Designing a minibinder against an AbiEii/AbiGii family nucleotidyl transferase

The target is a bacterial nucleotidyl transferase of the AbiEii/AbiGii toxin family.

Target sequence: MRGSLFPPERRILTPKARSAFELSVECRTLAEPELYAGKFCAALDRQHPRDLFDVLLFFRQEILDDTLRKAFIVYLICNDRPLVELLNPGLIDTRPVFETEFRDMAFVAVTCEELEEARKTLIARIAQDLTLAERQFLLSVKEGKPQWDLLGLEGVQNLPAVQWKLLNIGRMAPAKHRQAVQKLRDYLGV

The site includes the target's stretch from Leu13 to Leu30 and nearby helices bearing Lys39, Arg50 and Asp54. The binder has 66 residues and meets it with a helix and several strands.

Starting binder: SEKEEIKRFLKRVAEANDKGDSSFLPNLSSGDFLVTWDDFDDIGYLRVTIIDVEDGETITIDFPLD

The two are predicted to dock like this:
């Protein structure tokens, strides 16, 4: 996605880094809703323990609000994966990667089960929090006739990744397209 | 020291970010960029992500906090 969905924010170096380096610099950064929208999509896509740990920390410290939810919806429709595969993913066994790549990186005792529970929470919270309008919007995107007014954000239709997604949907064989639409409709309950 | 080198680099990133000029960074076109600061509570690293505004090219650098 070129540029940013929201205005960049100026943020100083994180508290731990400020202490460690005795330095307080600031930069223009991704707006926080965009940062977490990306983290959620990565977690649902590859389900790596590192991504799930970020999700765990998010739910301990933050609230999934309307702004973040809408940013997440934009990140969903910019993703190469089918919408339903991100929203209702097949669960990957995280234990092999946890044992080989993640366990020794954390100084706090975090179990594989806690990471998998964080994944479950993310999937459930998104399903619970999507509004009727947002569900209808997502379906309209999959139908190839997006109803942008249902999203409530400006300029999303102009994003190159969105245009690419719509082109690919338009190229689907009719029978596969109908099946994919029905699968998403069944998930969304619209 | 390693900490002093990291400190110098972070200052340079912030200065370049204010100017919108990534030319000191390898592998990025000269131009504007955004930064994300991220520390993972229990792994002891600061992750710096630098994102080229024009093409979305990304550099990720991890710095030890200890």
């Amino acid at each position: 996605m070129r540029g940013s969905l929201f205005p960049p924010e100026r943020r100083i170096l994180t508290p731990k880094a400020r202490s460690a380096f005795e330095l307080s610099v600031e930069c223009r950064t991704l707006a926080e809703p965009e940062l977490y929208a990306g983290k959620f999509c990565a977690a649902l896509d590859r389900q790596h323990p590192r991504d799930l740990f970020d999700v765990l920390l998010f739910f301990r410290q933050e609230i999934l609000d309307d702004t973040l939810r809408k940013a997440f919806i934009v990140y969903l429709i910019c993703n190469d994966r089918p919408l339903v595969e991100l929203l209702n993913p097949g669960l990957i066994d995280t234990r092999p990667v946890f044992e080989t790549e993640f366990r020794d990186m954390a100084f706090v005792a975090v179990t594989c089960e806690e990471l998998e529970e964080a994944r479950k929470t993310l999937i459930a919270r998104i399903a619970q929090d999507l509004t009727l309008a947002e569900r209808q919007f997502l379906l309209s995107v999959k139908e190839g006739k997006p109803q942008w007014d249902l999203l409530g954000l400006e300029g999303v239709q102009n994003l190159p990744a969105v245009q690419w997604k719509l082109l690919n949907i338009g190229r689907m064989a009719p029978a596969k397209h109908r099946q994919a639409v029905q699968k998403l409709r069944d998930y969304l309950g619209v | 020291s390693e900490k002093e080198e990291i400190k110098r680099f972070l200052k340079r990133v912030a200065e370049a970010n204010d100017k919108g000029d990534s030319s000191f960074l390898p592998n990025l076109s000269s131009g504007d960029f955004l930064v994300t600061w991220d520390d993972f509570d229990d792994i002891g690293y600061l992750r710096v992500t630098i994102i080229d505004v024009e093409d979305g090219e990304t550099i990720t650098i991890d710095f030890p906090l200890d």

All complexes here are computer models, so every binding outcome is a prediction rather than a measurement. Each design modifies the best one so far, the parent sequence, and is compared with it.

The first design, K7I, W37N, D39V and P64F, is strongly disfavored by the calculation. No reliable pose emerges. In the parent sequence, binder Lys7, Trp37 and Asp39 hydrogen-bond to target Glu22, Arg11 and Thr14, respectively. Losing polar partners along with a large ring may be the cause.

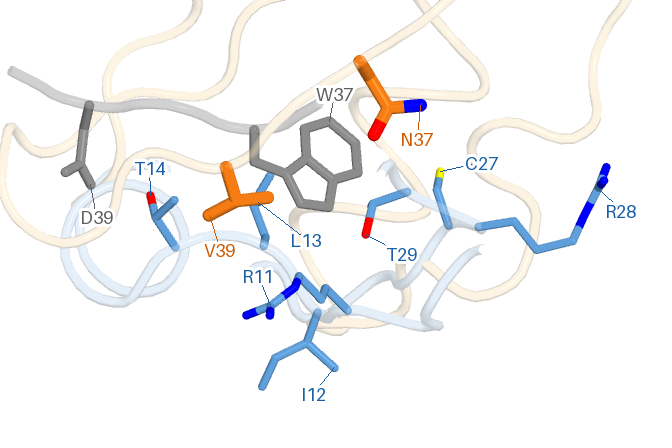
W37N and D39V overlaid on the parent pose near target Arg11, Leu13 and Thr14, with old side chains gray, new ones orange and target residues blue. The close-ups each come from a single predicted structure, whose polar contacts are dashed; only those that persist from model to model count as bonds in the text.

With K11L and N17Y, predicted binding is greatly reduced, and the binder's placement is uncertain. Its original Lys11 rests on target Leu23, while Asn17 hydrogen-bonds to the target's Arg28 backbone, a role that a bulky tyrosine may be unable to fill.

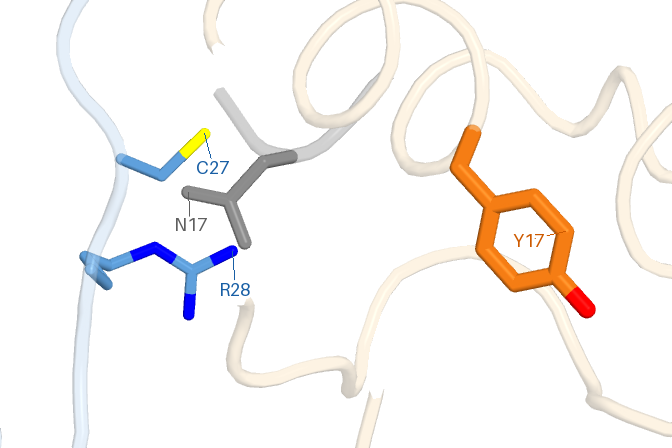
N17Y overlaid on the parent pose beside target Cys27 and Arg28.

The design with F33I, L34F and D55S outperforms in silico and becomes the parent sequence. On binder strand 1, Leu34 touches target Pro8 and Arg28; the larger Phe34 also reaches Thr29 and Leu30. That broader packing is a plausible explanation, since binder positions 33 and 55 make little contact before or after.

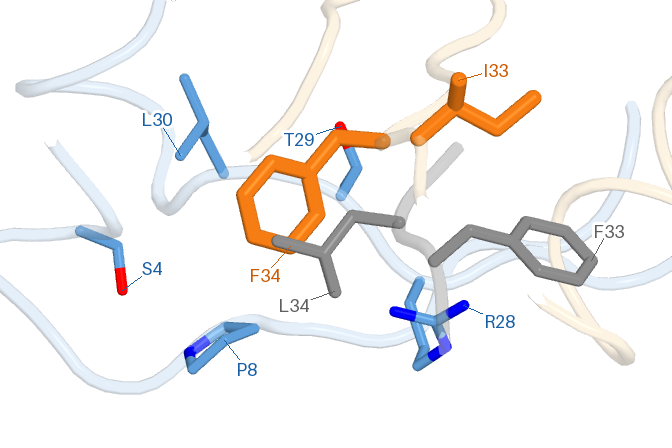
L34F and F33I with target Pro8, Arg28, Thr29 and Leu30.

Combining K11D, L46G and G56K reduces predicted binding. Binder Asp11 still touches target Leu23, and Lys56 gains a hydrogen bond to the target's Gly3 backbone. Glycine, however, gives up Leu46's packing on target Ala17 and may loosen binder strand 2.

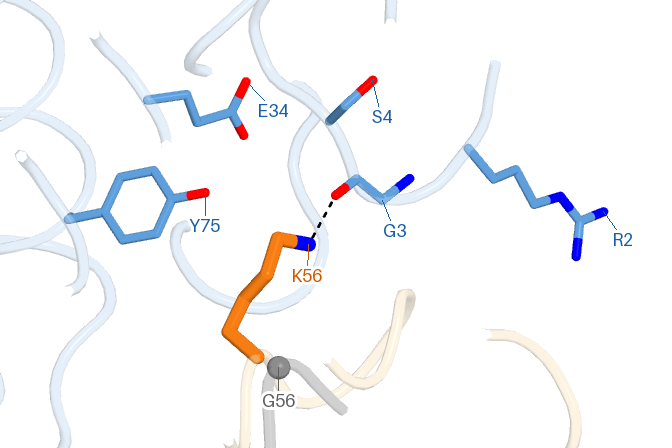
G56K near target Arg2, Gly3 and Ser4.

The pair L46E and R47F underperforms badly in silico. Binder Glu46 trades packing on target Ala17 for a hydrogen bond to Thr14. Phe47 gives up the binder's salt bridge to target Asp54 and only grazes Tyr36 and Lys39, so the ring seems to offer little in return.

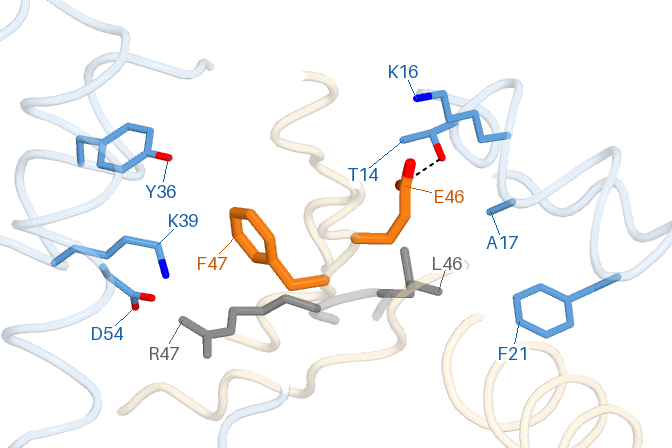
R47F and L46E with target Thr14, Ala17, Lys39 and Asp54.

D42N with R47Q is favored by the calculation, and both swaps carry forward. Binder Arg47 pairs with target Asp54 but lies close to the positive Arg50. Neutral glutamine hydrogen-bonds to that aspartate, presumably without the repulsion. Binder Asn42 also gains a hydrogen bond to target Lys16, so either swap could contribute.

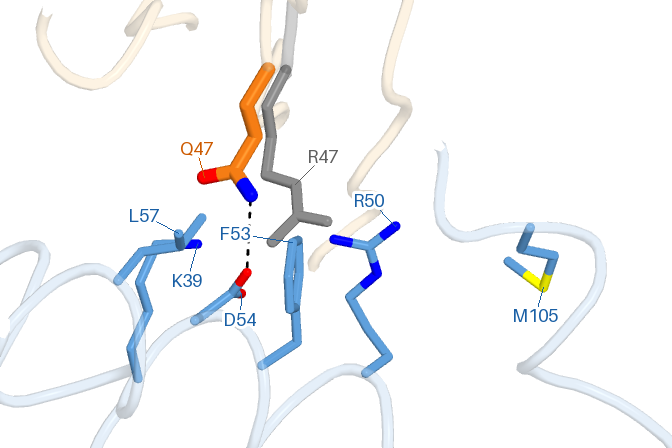
R47Q among target Lys39, Arg50 and Asp54.

Predicted binding falls with K11M and V35I. Binder Met11 still packs on target Leu23, and Ile35 retains valine's contact with target Cys27 and its backbone bonds to Arg28 and Thr29. Neighboring binder Thr36 loses its packing on target Thr29, but the contacts otherwise explain little.

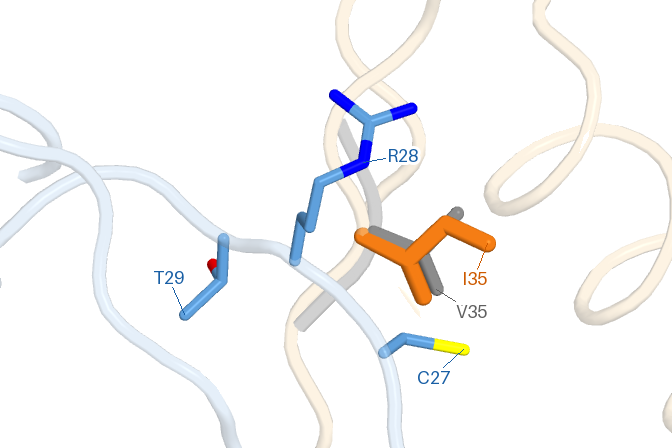
V35I beside target Cys27, Arg28 and Thr29.

The calculation heavily disfavors V35S, Y45L and G56Q, finding no dependable pose. Serine removes the nonpolar surface that binder Val35 presents to target Cys27. Leucine lacks the hydroxyl of binder Tyr45, which hydrogen-bonds to the target's Phe107 backbone. The individual effects cannot be separated.

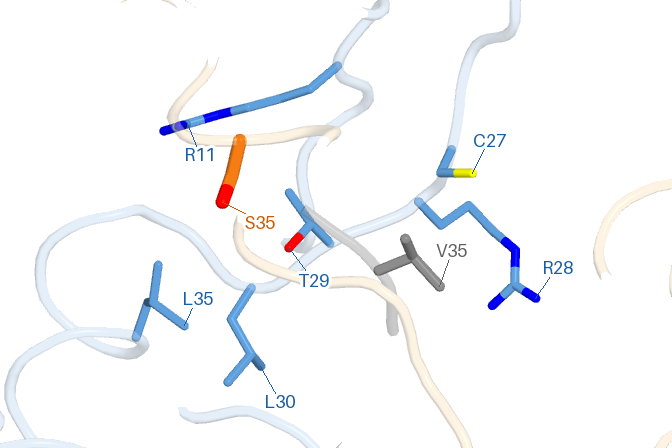
V35S overlaid on the parent pose near target Cys27, Arg28 and Thr29.

N17V with V35A sharply reduces predicted binding. Binder Val17 cannot reproduce asparagine's side-chain hydrogen bond to the target's Arg28 backbone. Binder Ala35 keeps its backbone bonds but no longer reaches target Cys27. Both swaps probably weaken the grip on the same target strand.

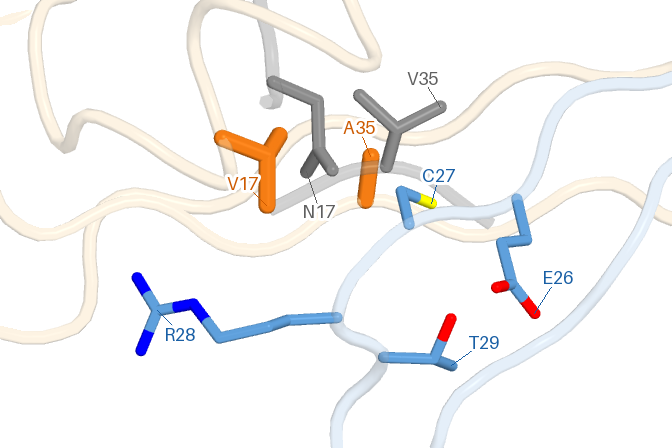
N17V and V35A alongside target Cys27 and Arg28.

The design carrying F40N and T60K underperforms in silico. Binder Phe40 packs on target Leu57 and Gln61, whereas Asn40 retains only the leucine contact. Binder Lys60 exchanges threonine's packing on target Arg50 for a salt bridge to Asp51, at the likely cost of approaching the positive Arg46.

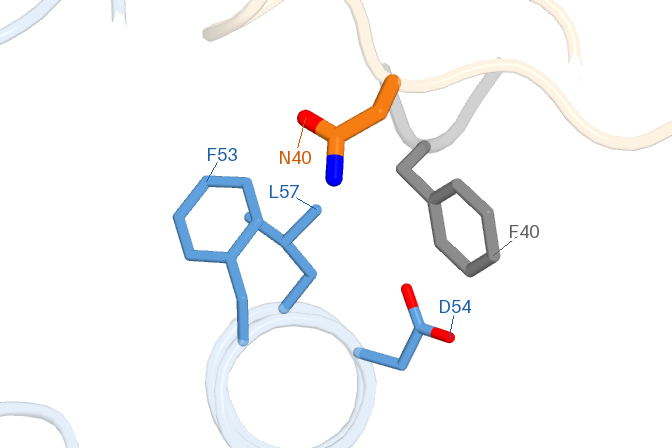
F40N near target Phe53, Asp54 and Leu57, with the old binder overlaid on the new pose.

Pairing D39N with F40N is disfavored by the calculation. Binder Asn39 preserves aspartate's hydrogen bond to target Thr14, but Asn40 scarcely reaches target Leu57 and Gln61. Together with the previous design, this suggests that the phenylalanine's packing matters.

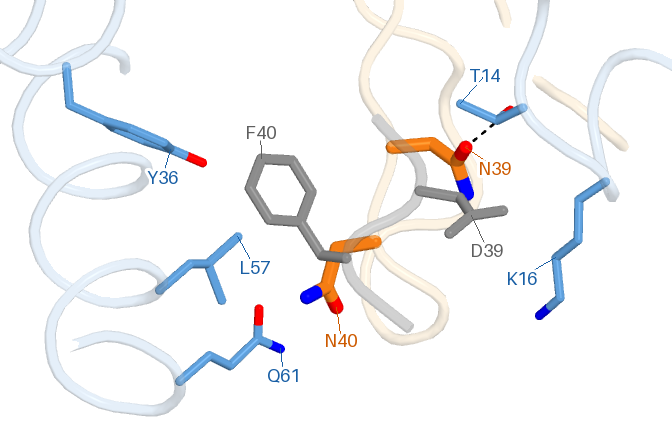
D39N and F40N with target Thr14, Leu57 and Gln61.

With V35L, V53T and E54H, predicted binding drops steeply and no trustworthy pose remains. In the parent sequence, binder positions 53 and 54 lie by the target's N-terminus, with Glu54 bonded through its backbone to target Arg2. Leucine may suit the strand pairing beside target Cys27 less well than the binder's compact, beta-branched Val35.

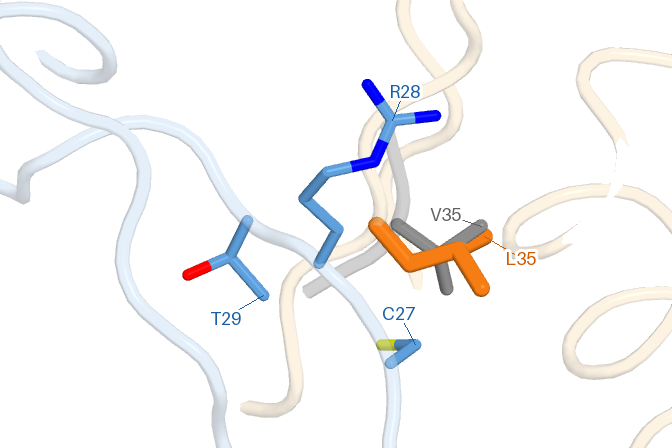
V35L next to target Cys27, Arg28 and Thr29.

The swaps W37F, D38Q, N42D and Y45V improve predicted binding, giving a new parent sequence. Binder Phe37 keeps tryptophan's packing on target Leu13, Val25 and Cys27, though it loses Arg11 and Ile12. Binder Gln38 hydrogen-bonds to target Tyr36, which the shorter aspartate hardly reaches. Binder Val45 still packs on target Phe107 without tyrosine's hydrogen bond, and the restored Asp42 lets go of target Lys16. The lost bonds appear dispensable in this combination, though no single swap can take the credit.

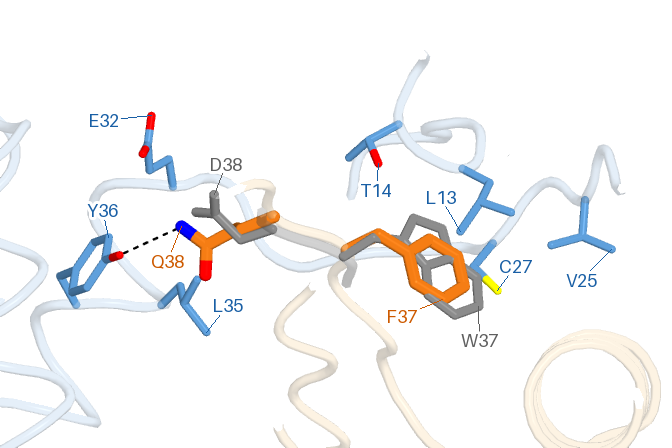
W37F and D38Q with target Leu13, Val25, Cys27 and Tyr36.

V53F with D62E underperforms in silico. Binder Phe53 packs on target Gly3 but loses the backbone pairing that valine makes there. Binder Glu62 keeps the salt bridge to target Arg50, yet its longer side chain approaches target Asp54, where like charges may repel.

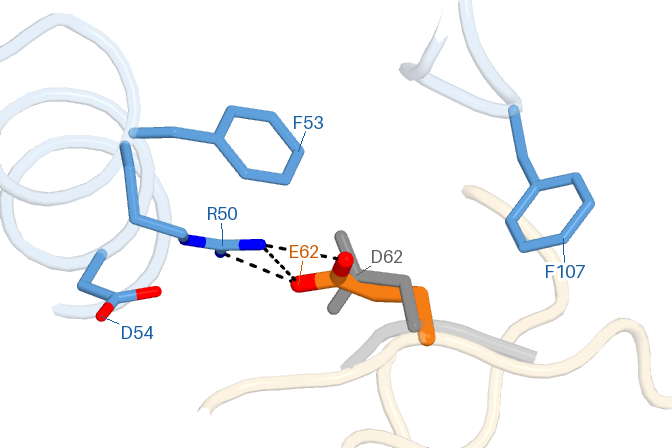
D62E near target Arg50, Asp54 and Phe107.

The calculation disfavors L46E with F63L. Binder Glu46 keeps leucine's contacts with target Leu13 and Ala17 and hydrogen-bonds to Thr14, while binder Asp39 loses its own bond to that threonine. Binder Leu63 gains packing on target Phe21. Placing a charge against nonpolar residues may cost more than these gains repay.

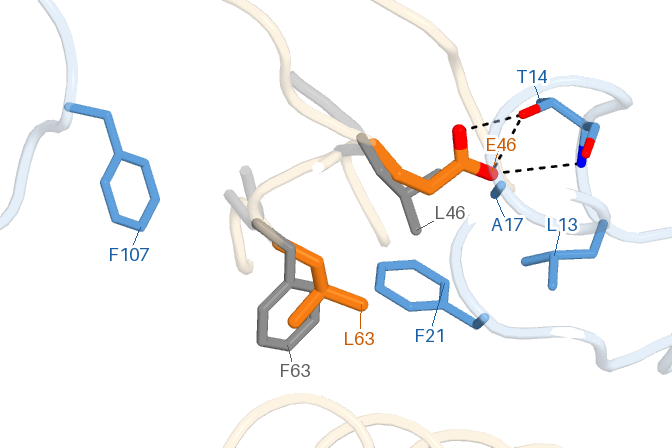
L46E and F63L with target Leu13, Thr14, Ala17 and Phe21.

Predicted binding is much reduced by I6Q, F34W, D39R and T60A, and the pose is unresolved. The swaps disturb binder Ile6 on target Phe21, Phe34 against Pro8 and Leu30, and the hydrogen bonds from Asp39 and Thr60 to target Thr14 and Lys39. Any of these could be responsible.

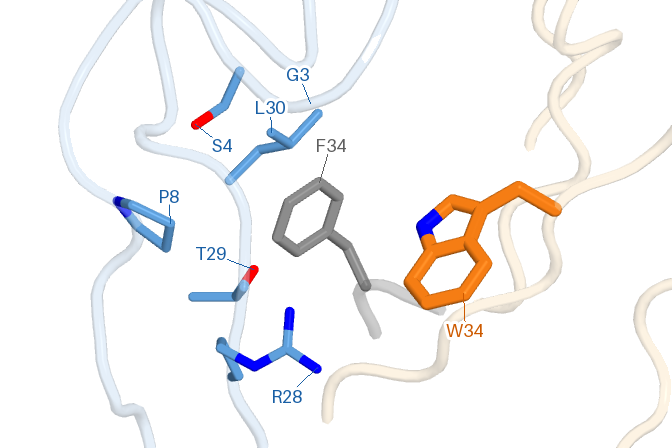
F34W overlaid on the parent pose near target Pro8, Thr29 and Leu30.

The design with K11I and Q47R underperforms in silico. Binder Ile11 still touches target Leu23. Binder Arg47 turns glutamine's hydrogen bond to target Asp54 into a salt bridge, but binder Thr60 loses its contacts with target Lys39 and Arg50. Arginine may be an awkward neighbor for these positive residues.

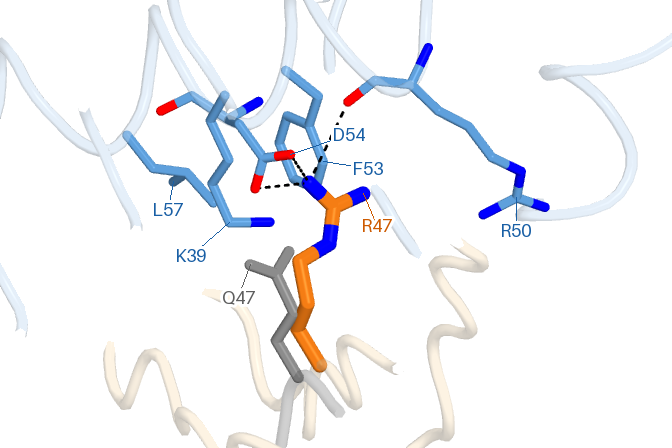
Q47R among target Lys39, Arg50, Phe53 and Asp54.

The best design overall is the one produced by W37F, D38Q, N42D and Y45V. Relative to the start, it carries F33I, L34F, W37F, D38Q, Y45V, R47Q and D55S. Its modeled interface is confident, and its predicted binding is greatly improved.

Final binder: SEKEEIKRFLKRVAEANDKGDSSFLPNLSSGDIFVTFQDFDDIGVLQVTIIDVESGETITIDFPLD

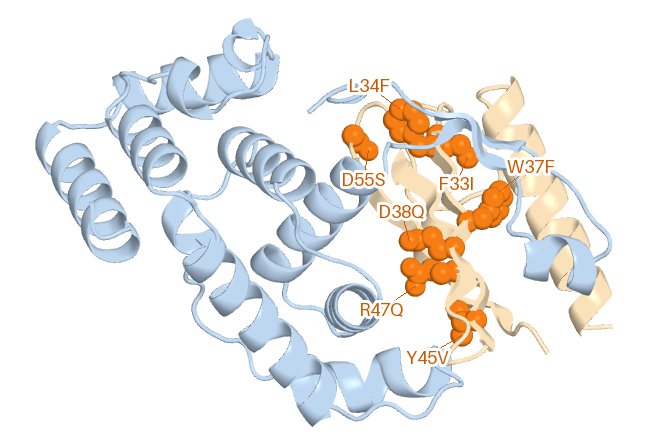
The final complex, with the target pale blue, the binder pale orange and side chains that differ from the start as orange spheres.

The predictions favor a binder that pairs a strand with the target's Cys27 to Thr29 segment, using valine at position 35 and a nearby Asn17 to bond to the target backbone. They favor phenylalanines at binder positions 34, 37 and 40, covering target Leu30, Val25 and Leu57, respectively, and a nonpolar Leu46 against target Leu13 and Ala17. The binder helix lays Ile6, Leu10 and Lys11 across target Phe21 and Leu23.

On the polar side, the models favor binder Gln38 at target Tyr36, Asp39 at Thr14, neutral Gln47 at Asp54, and the short Asp62 at Arg50. They argue against resizing binder Val35, replacing Lys11 or Asn17, making positions 40 or 46 polar, or adding a salt bridge that brings like charges together. Because the swaps are always tested in groups, each preference remains an inference.